The surface we are looking at is a patch of helices and loops on an ABM domain-containing protein. One helix runs into a loop bearing a histidine and a proline, and another helical stretch lies alongside, showing alanines, a valine and an isoleucine. A few charged side chains complete the patch, and our binder, a nanobody, covers it.

Here is the target: MTVIVAGKVYVDPEKRDRYVEGHQVIVEKARAHPGCLDVVISADTLEPGRVNIFEYWESEEVLNAWRAISPRPTYSAEIRDGEVFKHRVSYSGPPFD

And here is the starting nanobody: EVQLVESGGGLVKPGGSLRLSCAASGFTFSDYPMFWFRQAPGKEREFVSAISTEGFAVYADSVKGRFTISRDNAKNSLYLQMNSLRAEDTAVYYCVTAKDEDDKWEQYWGQGTLVTVSS

Computed backbone of the complex, before any changes:
Amino acid sequence: MTVIVAGKVYVDPEKRDRYVEGHQVIVEKARAHPGCLDVVISADTLEPGRVNIFEYWESEEVLNAWRAISPRPTYSAEIRDGEVFKHRVSYSGPPFD
Amino acid sequence: EVQLVESGGGLVKPGGSLRLSCAASGFTFSDYPMFWFRQAPGKEREFVSAISTEGFAVYADSVKGRFTISRDNAKNSLYLQMNSLRAEDTAVYYCVTAKDEDDKWEQYWGQGTLVTVSS
């Protein structure tokens, strides 16, 4: 069963872009990790302090392996607030049908 | 060039054991985590086990307690000890790593070794 981890976090608006840039290496490593389907960490287009998170994994087991053996951001900032959830996916299909 | 060559697959009865090996070359083996994946006929590939550069091991729930991953950095070798084998373990087993190449991270997969668990 594939899993999606998605949501948002809020950091100091003055540090948000540097926070996002500081995740470039970890996103590259995550996307290369066997069993990773995609990872995105991006600045929100509307809210200056908001960072959007999307992770897509072949299974919860590969996500757990990634978290155990390969986590390293190059820059971090205090997370003031956020909502990030894990979704166990029972079906994936075309976006328009 | 990165090469991963698995060996040790074969036919074994339920409850039996096998030890898989993966010979790695073309990169600094000790600098990278290593993975076992498997793919049964007609099914999607699945995660089996991973081992960090320091030797910390992670297992899929279906193999936990029966399989043991290990690495020998002096021999550039990855191992999977498989005990208490079941019919459901029948698959091609792949040795896998991810490493940087020209500032890009790439996956490298061996050719696989077949494990058949059957009466």
């Amino acid at each position: 069963m594939t899993v999606i981890v998605a949501g948002k976090v809020y950091v100091d608006p003055e540090k948000r872009d540097r926070y996002v840039e500081g995740h470039q290496v970890i996103v590259e490593k995550a996307r290369a990790h066997p069993g990773c389907l995609d990872v995105v960490i991006s600045a929100d287009t509307l809210e200056p302090g908001r960072v959007n998170i999307f992770e897509y994994w072949e299974s919860e087991e590969v996500l757990n392996a990634w978290r155990a053996i390969s986590p390293r951001p190059t820059y971090s900032a205090e997370i003031r607030d956020g909502e990030v959830f894990k979704h166990r996916v029972s079906y994936s299909g075309p976006p328009f049908d | 060039e990165v090469q991963l060559v698995e060996s040790g697959g074969g036919l074994v009865k339920p409850g039996g054991s096998l030890r898989l090996s993966c010979a790695a070359s073309g990169f600094t083996f000790s600098d990278y985590p290593m993975f076992w994946f498997r793919q049964a006929p007609g099914k999607e590939r699945e995660f089996v086990s991973a081992i960090s550069t320091e030797g910390f091991a992670v297992y899929a729930d279906s193999v936990k307690g029966r399989f043991t991953i290990s690495r020998d950095n002096a021999k550039n070798s990855l191992y999977l000890q498989m005990n208490s084998l079941r019919a459901e373990d029948t698959a091609v087993y792949y040795c896998v790593t991810a490493k940087d190449e020209d500032d890009k991270w790439e996956q490298y997969w061996g050719q696989g070794t077949l494990v058949t668990v059957s009466s």

The structures are computed and each mutation's effect is inferred from how a model rates the interface, so nothing here is measured. We compare each candidate with the incumbent, the best design so far, from which it is made. Numbering runs sequentially along each chain and follows no antibody convention.

We begin in the binder's CDR3, with Q to L at position 107. Once this mutation is made, the binder is predicted to grip the target far more loosely than the incumbent does. Q107 hydrogen-bonds to the backbone of target A32, at the end of the helix. Leucine's side chain cannot make that bond, which may be the trouble, although the model gives this candidate no reliable placement to inspect.

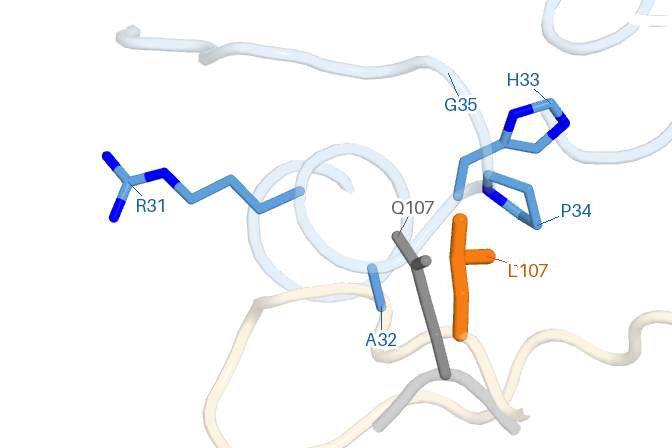
Q to L at position 107, laid onto the incumbent's pose near target A32 and P34, with the old side chain gray, the new one orange and the target's residues blue. In every panel, a dashed line is a polar contact in that particular model; some don't hold up in repeat predictions, and the text doesn't count them.

Now take Q to Y at position 107: a probable impairment, and a large one. Tyrosine can donate a hydrogen bond, but its hydroxyl sits at the tip of a rigid ring, plausibly out of position for the backbone of target A32. Its actual contacts remain uncertain.

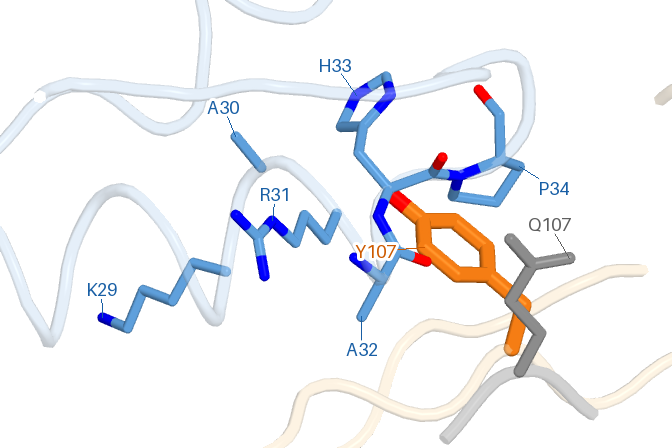
Q to Y at position 107, overlaid on the incumbent's pose beside target R31, A32 and H33.

Over in CDR2, we have F to W at position 56. Judged against the incumbent, it confers greatly diminished predicted binding. F56 rests against target A68. The larger indole may not fit there, but without a dependable pose that is a guess.

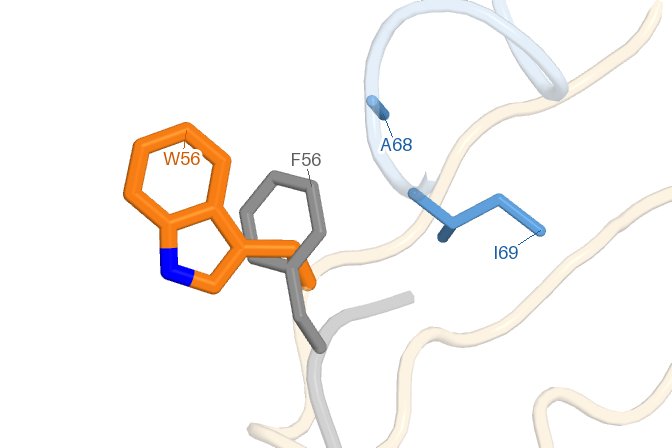
F to W at position 56, with target A68 and I69.

What about W to L at position 105, in CDR3? The computed outcome is a heavy loss. W105 lies across target E28, K29 and A32, where a broad ring can cover both the alanine and the hydrocarbon stems of the charged residues. Leucine presumably covers too little, and the model cannot settle where this binder sits.

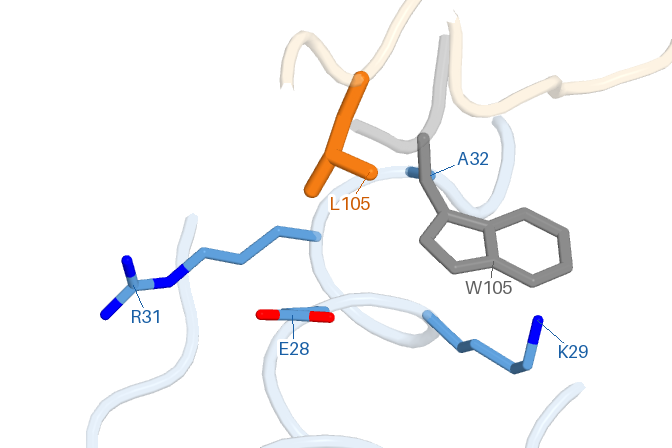
W to L at position 105, with target E28, K29 and A32.

In CDR1 comes P to I at position 33. Per the model, binding moves sharply downward. The binder's P33 only grazes target I69, and the candidate has no trustworthy pose, so contacts do not explain this result. Proline may be helping to hold the shape of CDR1.

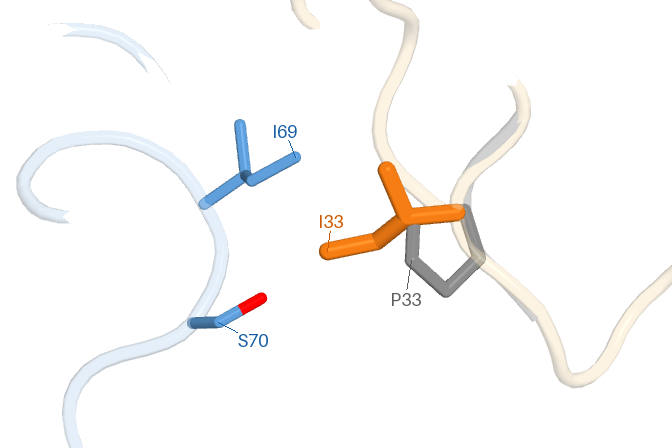
P to I at position 33, superimposed on the incumbent's pose near target I69 and S70.

Next we pair F to L at position 35 with Q to Y at position 107. Together they yield what is expected to be a much looser binder. F35, in CDR1, reaches from target H33 and P34 in the loop to I69 on the helix, while Q107 holds the backbone of target A32. The new arrangement is unresolved, and since the tyrosine already fares badly alone, we cannot say what the leucine costs.

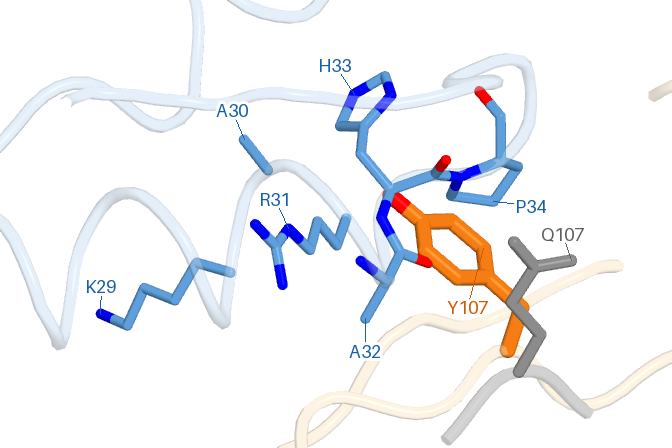
Q to Y at position 107 in the paired candidate, laid onto the incumbent's pose near target A32, H33 and P34.

Consider Q to R at position 107. With that mutation made, the modelled grip is far looser than the incumbent's. Arginine has donors to offer the backbone of target A32, yet no convincing complex emerges. Its extra length or its charge may be unwelcome here.

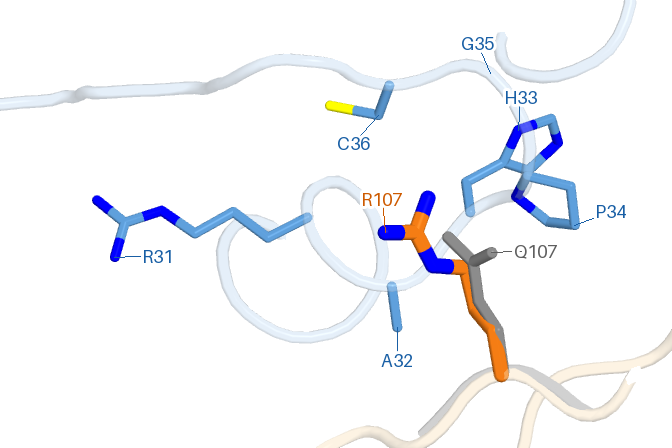
Q to R at position 107, overlaid on the incumbent's pose along target A32, H33, P34 and G35.

Then F to A at position 35: probably a severe impairment. A methyl group can hardly span target H33, P34 and I69 as the ring does. We would expect a hollow in the interface, though the model offers no firm pose to confirm it.

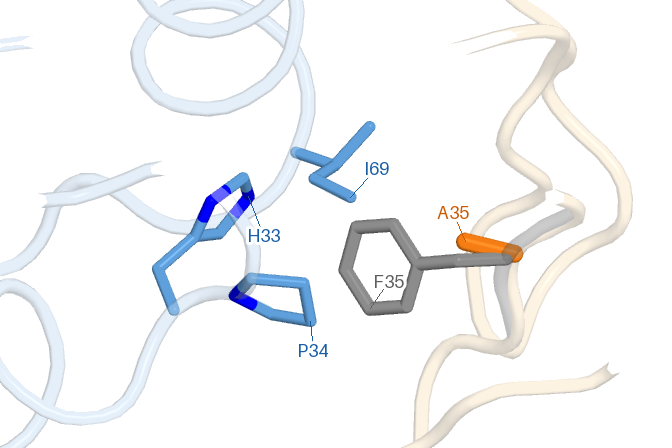
F to A at position 35, set on the incumbent's pose with target H33, P34 and I69.

Back in CDR2, we combine S to T at position 52 and F to R at position 56. Against the incumbent, still our starting sequence, the pair confers much weaker predicted binding. S52 sits against target I69, and F56 against target A68. Either an added methyl or a new charge could disturb this nonpolar spot, but the placement is unreliable and we cannot separate the two.

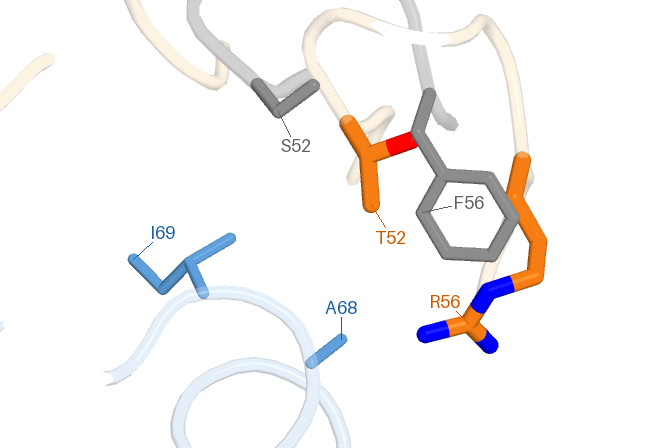
S to T at position 52 and F to R at position 56, with target A68 and I69.

In the same loop is T to E at position 53. The computed outcome is a gain. T53 has no consistent partner on the target, whereas E53 forms a salt bridge with target K29. The longer, negatively charged side chain apparently reaches a lysine that threonine leaves unused. This candidate becomes the incumbent, and we carry E53 forward.

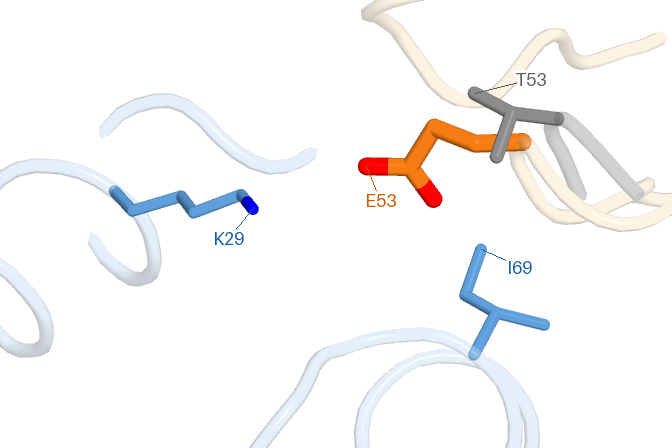
T to E at position 53, with target K29 and I69.

On that background, we make W to T at position 105. According to the model, binding moves downward. Threonine keeps the contact with target A32 but gives up E28 and K29. As with leucine, the likely lesson is that this stretch of helix suits a broad side chain.

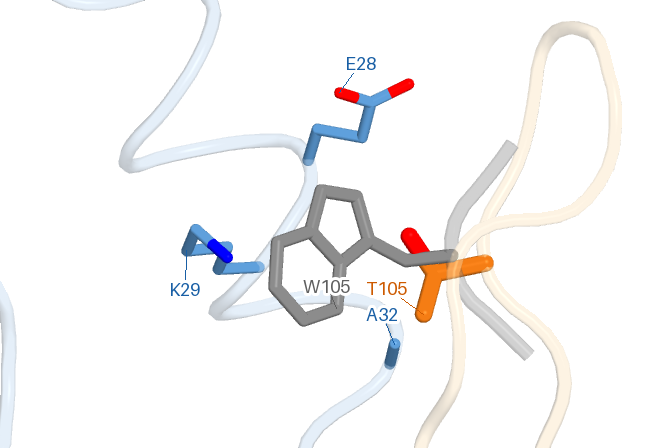
W to T at position 105, with target E28, K29 and A32.

Also in CDR3, A to M at position 98 yields a binder predicted to be tighter. Alanine touches only target A32, while methionine lies against K29, A32, H33 and P34. Its flexible, nonpolar chain seems to fill space where the helix turns into the loop. The new incumbent carries both E53 and M98.

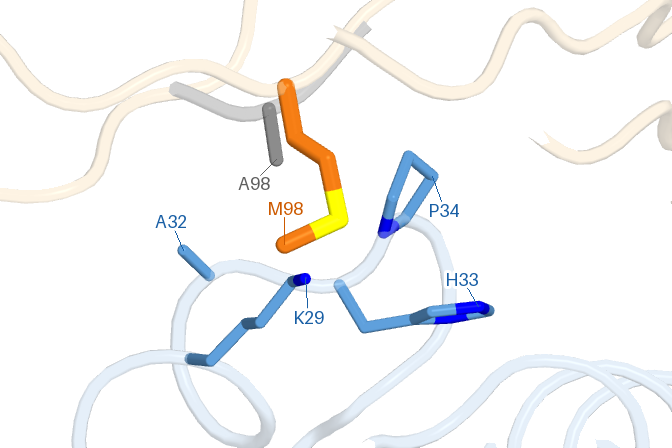
A to M at position 98, with target K29, A32, H33 and P34.

Now we take F to W at position 35 together with S to D at position 52. Once both are made, the binder is expected to hold on far more loosely. Tryptophan could crowd target H33, P34 and I69, where phenylalanine fits, and aspartate could press a charge against that same isoleucine. With no credible pose, either or both may be responsible.

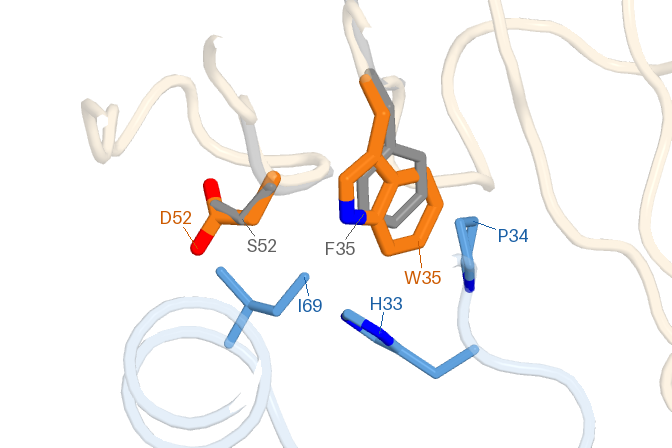
F to W at position 35 and S to D at position 52, with target H33, P34 and I69.

Here is V to W at position 58, in CDR2, with D to S at position 103, in CDR3: a probable impairment. W58 keeps valine's contact with target A65 and adds A68, while residue 103 merely brushes target E28 either way. Elsewhere, binder P33 picks up target I69 and binder F37 picks up target G35, but the binder's F35 and S52 both let go of I69. The bulky ring may shift how the nanobody sits, though neither mutation is tested alone. Notice that new contacts can come at the price of existing ones.

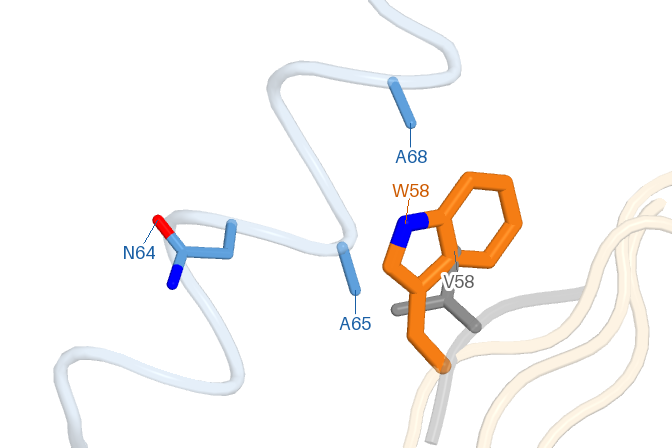
V to W at position 58, with target N64, A65 and A68.

We turn to F to V at position 35. Relative to the incumbent, modelled binding falls steeply. Valine retains target P34 but loses H33 and I69. The binder's M98 and Q107 also come away from target P34, even as its P33 gains I69. Taken with the alanine result, this suggests that the phenyl ring both bridges loop and helix and helps seat other binder residues.

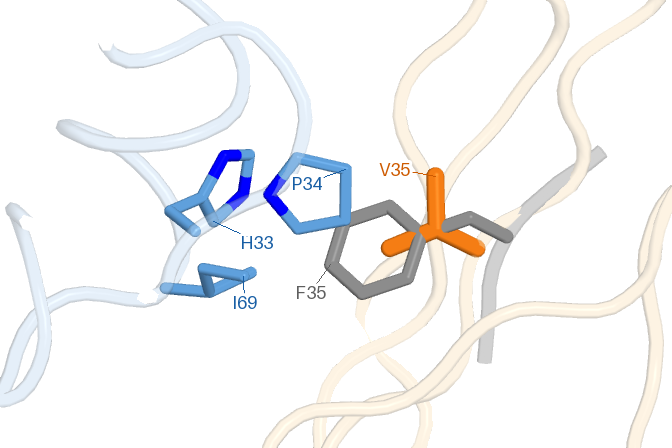
F to V at position 35, with target H33, P34 and I69.

And F to I at position 56, combined with Q to N at position 107? With the incumbent as our comparison, the predicted outcome is a gain. I56 gives up the contact with target A68 and finds no steady replacement. N107 keeps both the hydrogen bond to the backbone of target A32 and the packing against P34. Unlike leucine, tyrosine or arginine, asparagine preserves the neutral amide, which may be why it is tolerated. The contacts do not explain the improvement itself, and neither mutation can claim it alone. We keep both.

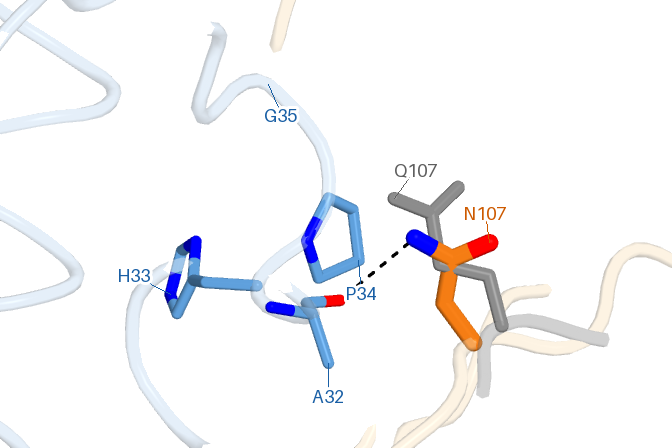
Q to N at position 107, with target A32, H33, P34 and G35.

That candidate is the best of the series. It carries E53, I56, M98 and N107, has a confidently modelled interface, and ranks far above the start in predicted binding.

Its sequence is: EVQLVESGGGLVKPGGSLRLSCAASGFTFSDYPMFWFRQAPGKEREFVSAISEEGIAVYADSVKGRFTISRDNAKNSLYLQMNSLRAEDTAVYYCVTMKDEDDKWENYWGQGTLVTVSS

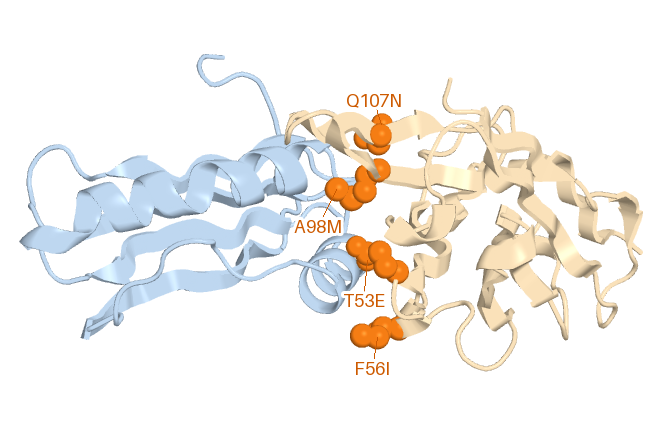
The whole final complex, with the target pale blue, the binder pale orange and the side chains that differ from the start as orange spheres.

So what does this target want? The predictions favor close nonpolar packing around its A32, H33 and P34, extending across to I69. On the binder, that means phenylalanine at position 35, a long, flexible methionine at 98, and a broad tryptophan at 105 over target E28 and K29. They also favor an amide at 107 to hydrogen-bond with the target backbone, and proline at 33. Around these, binder F37 and V96 meet target P34, while binder F47, S52 and V58 cover the helical surface from target E61 to I69, although no candidate isolates their contributions.

Glutamate is favored at binder position 53, with the caution that its salt bridge to target K29 is not among the best design's modelled contacts. Position 56 can do without a ring, at least as isoleucine alongside N107. The predictions argue against shrinking 35 or 105, replacing the proline at 33 with isoleucine, putting tryptophan at 56, or exchanging the amide at 107 for a nonpolar, aromatic or positively charged side chain. Extra bulk or charge at 52 and tryptophan at 35 or 58 also look risky, though we see those only in combination with other mutations.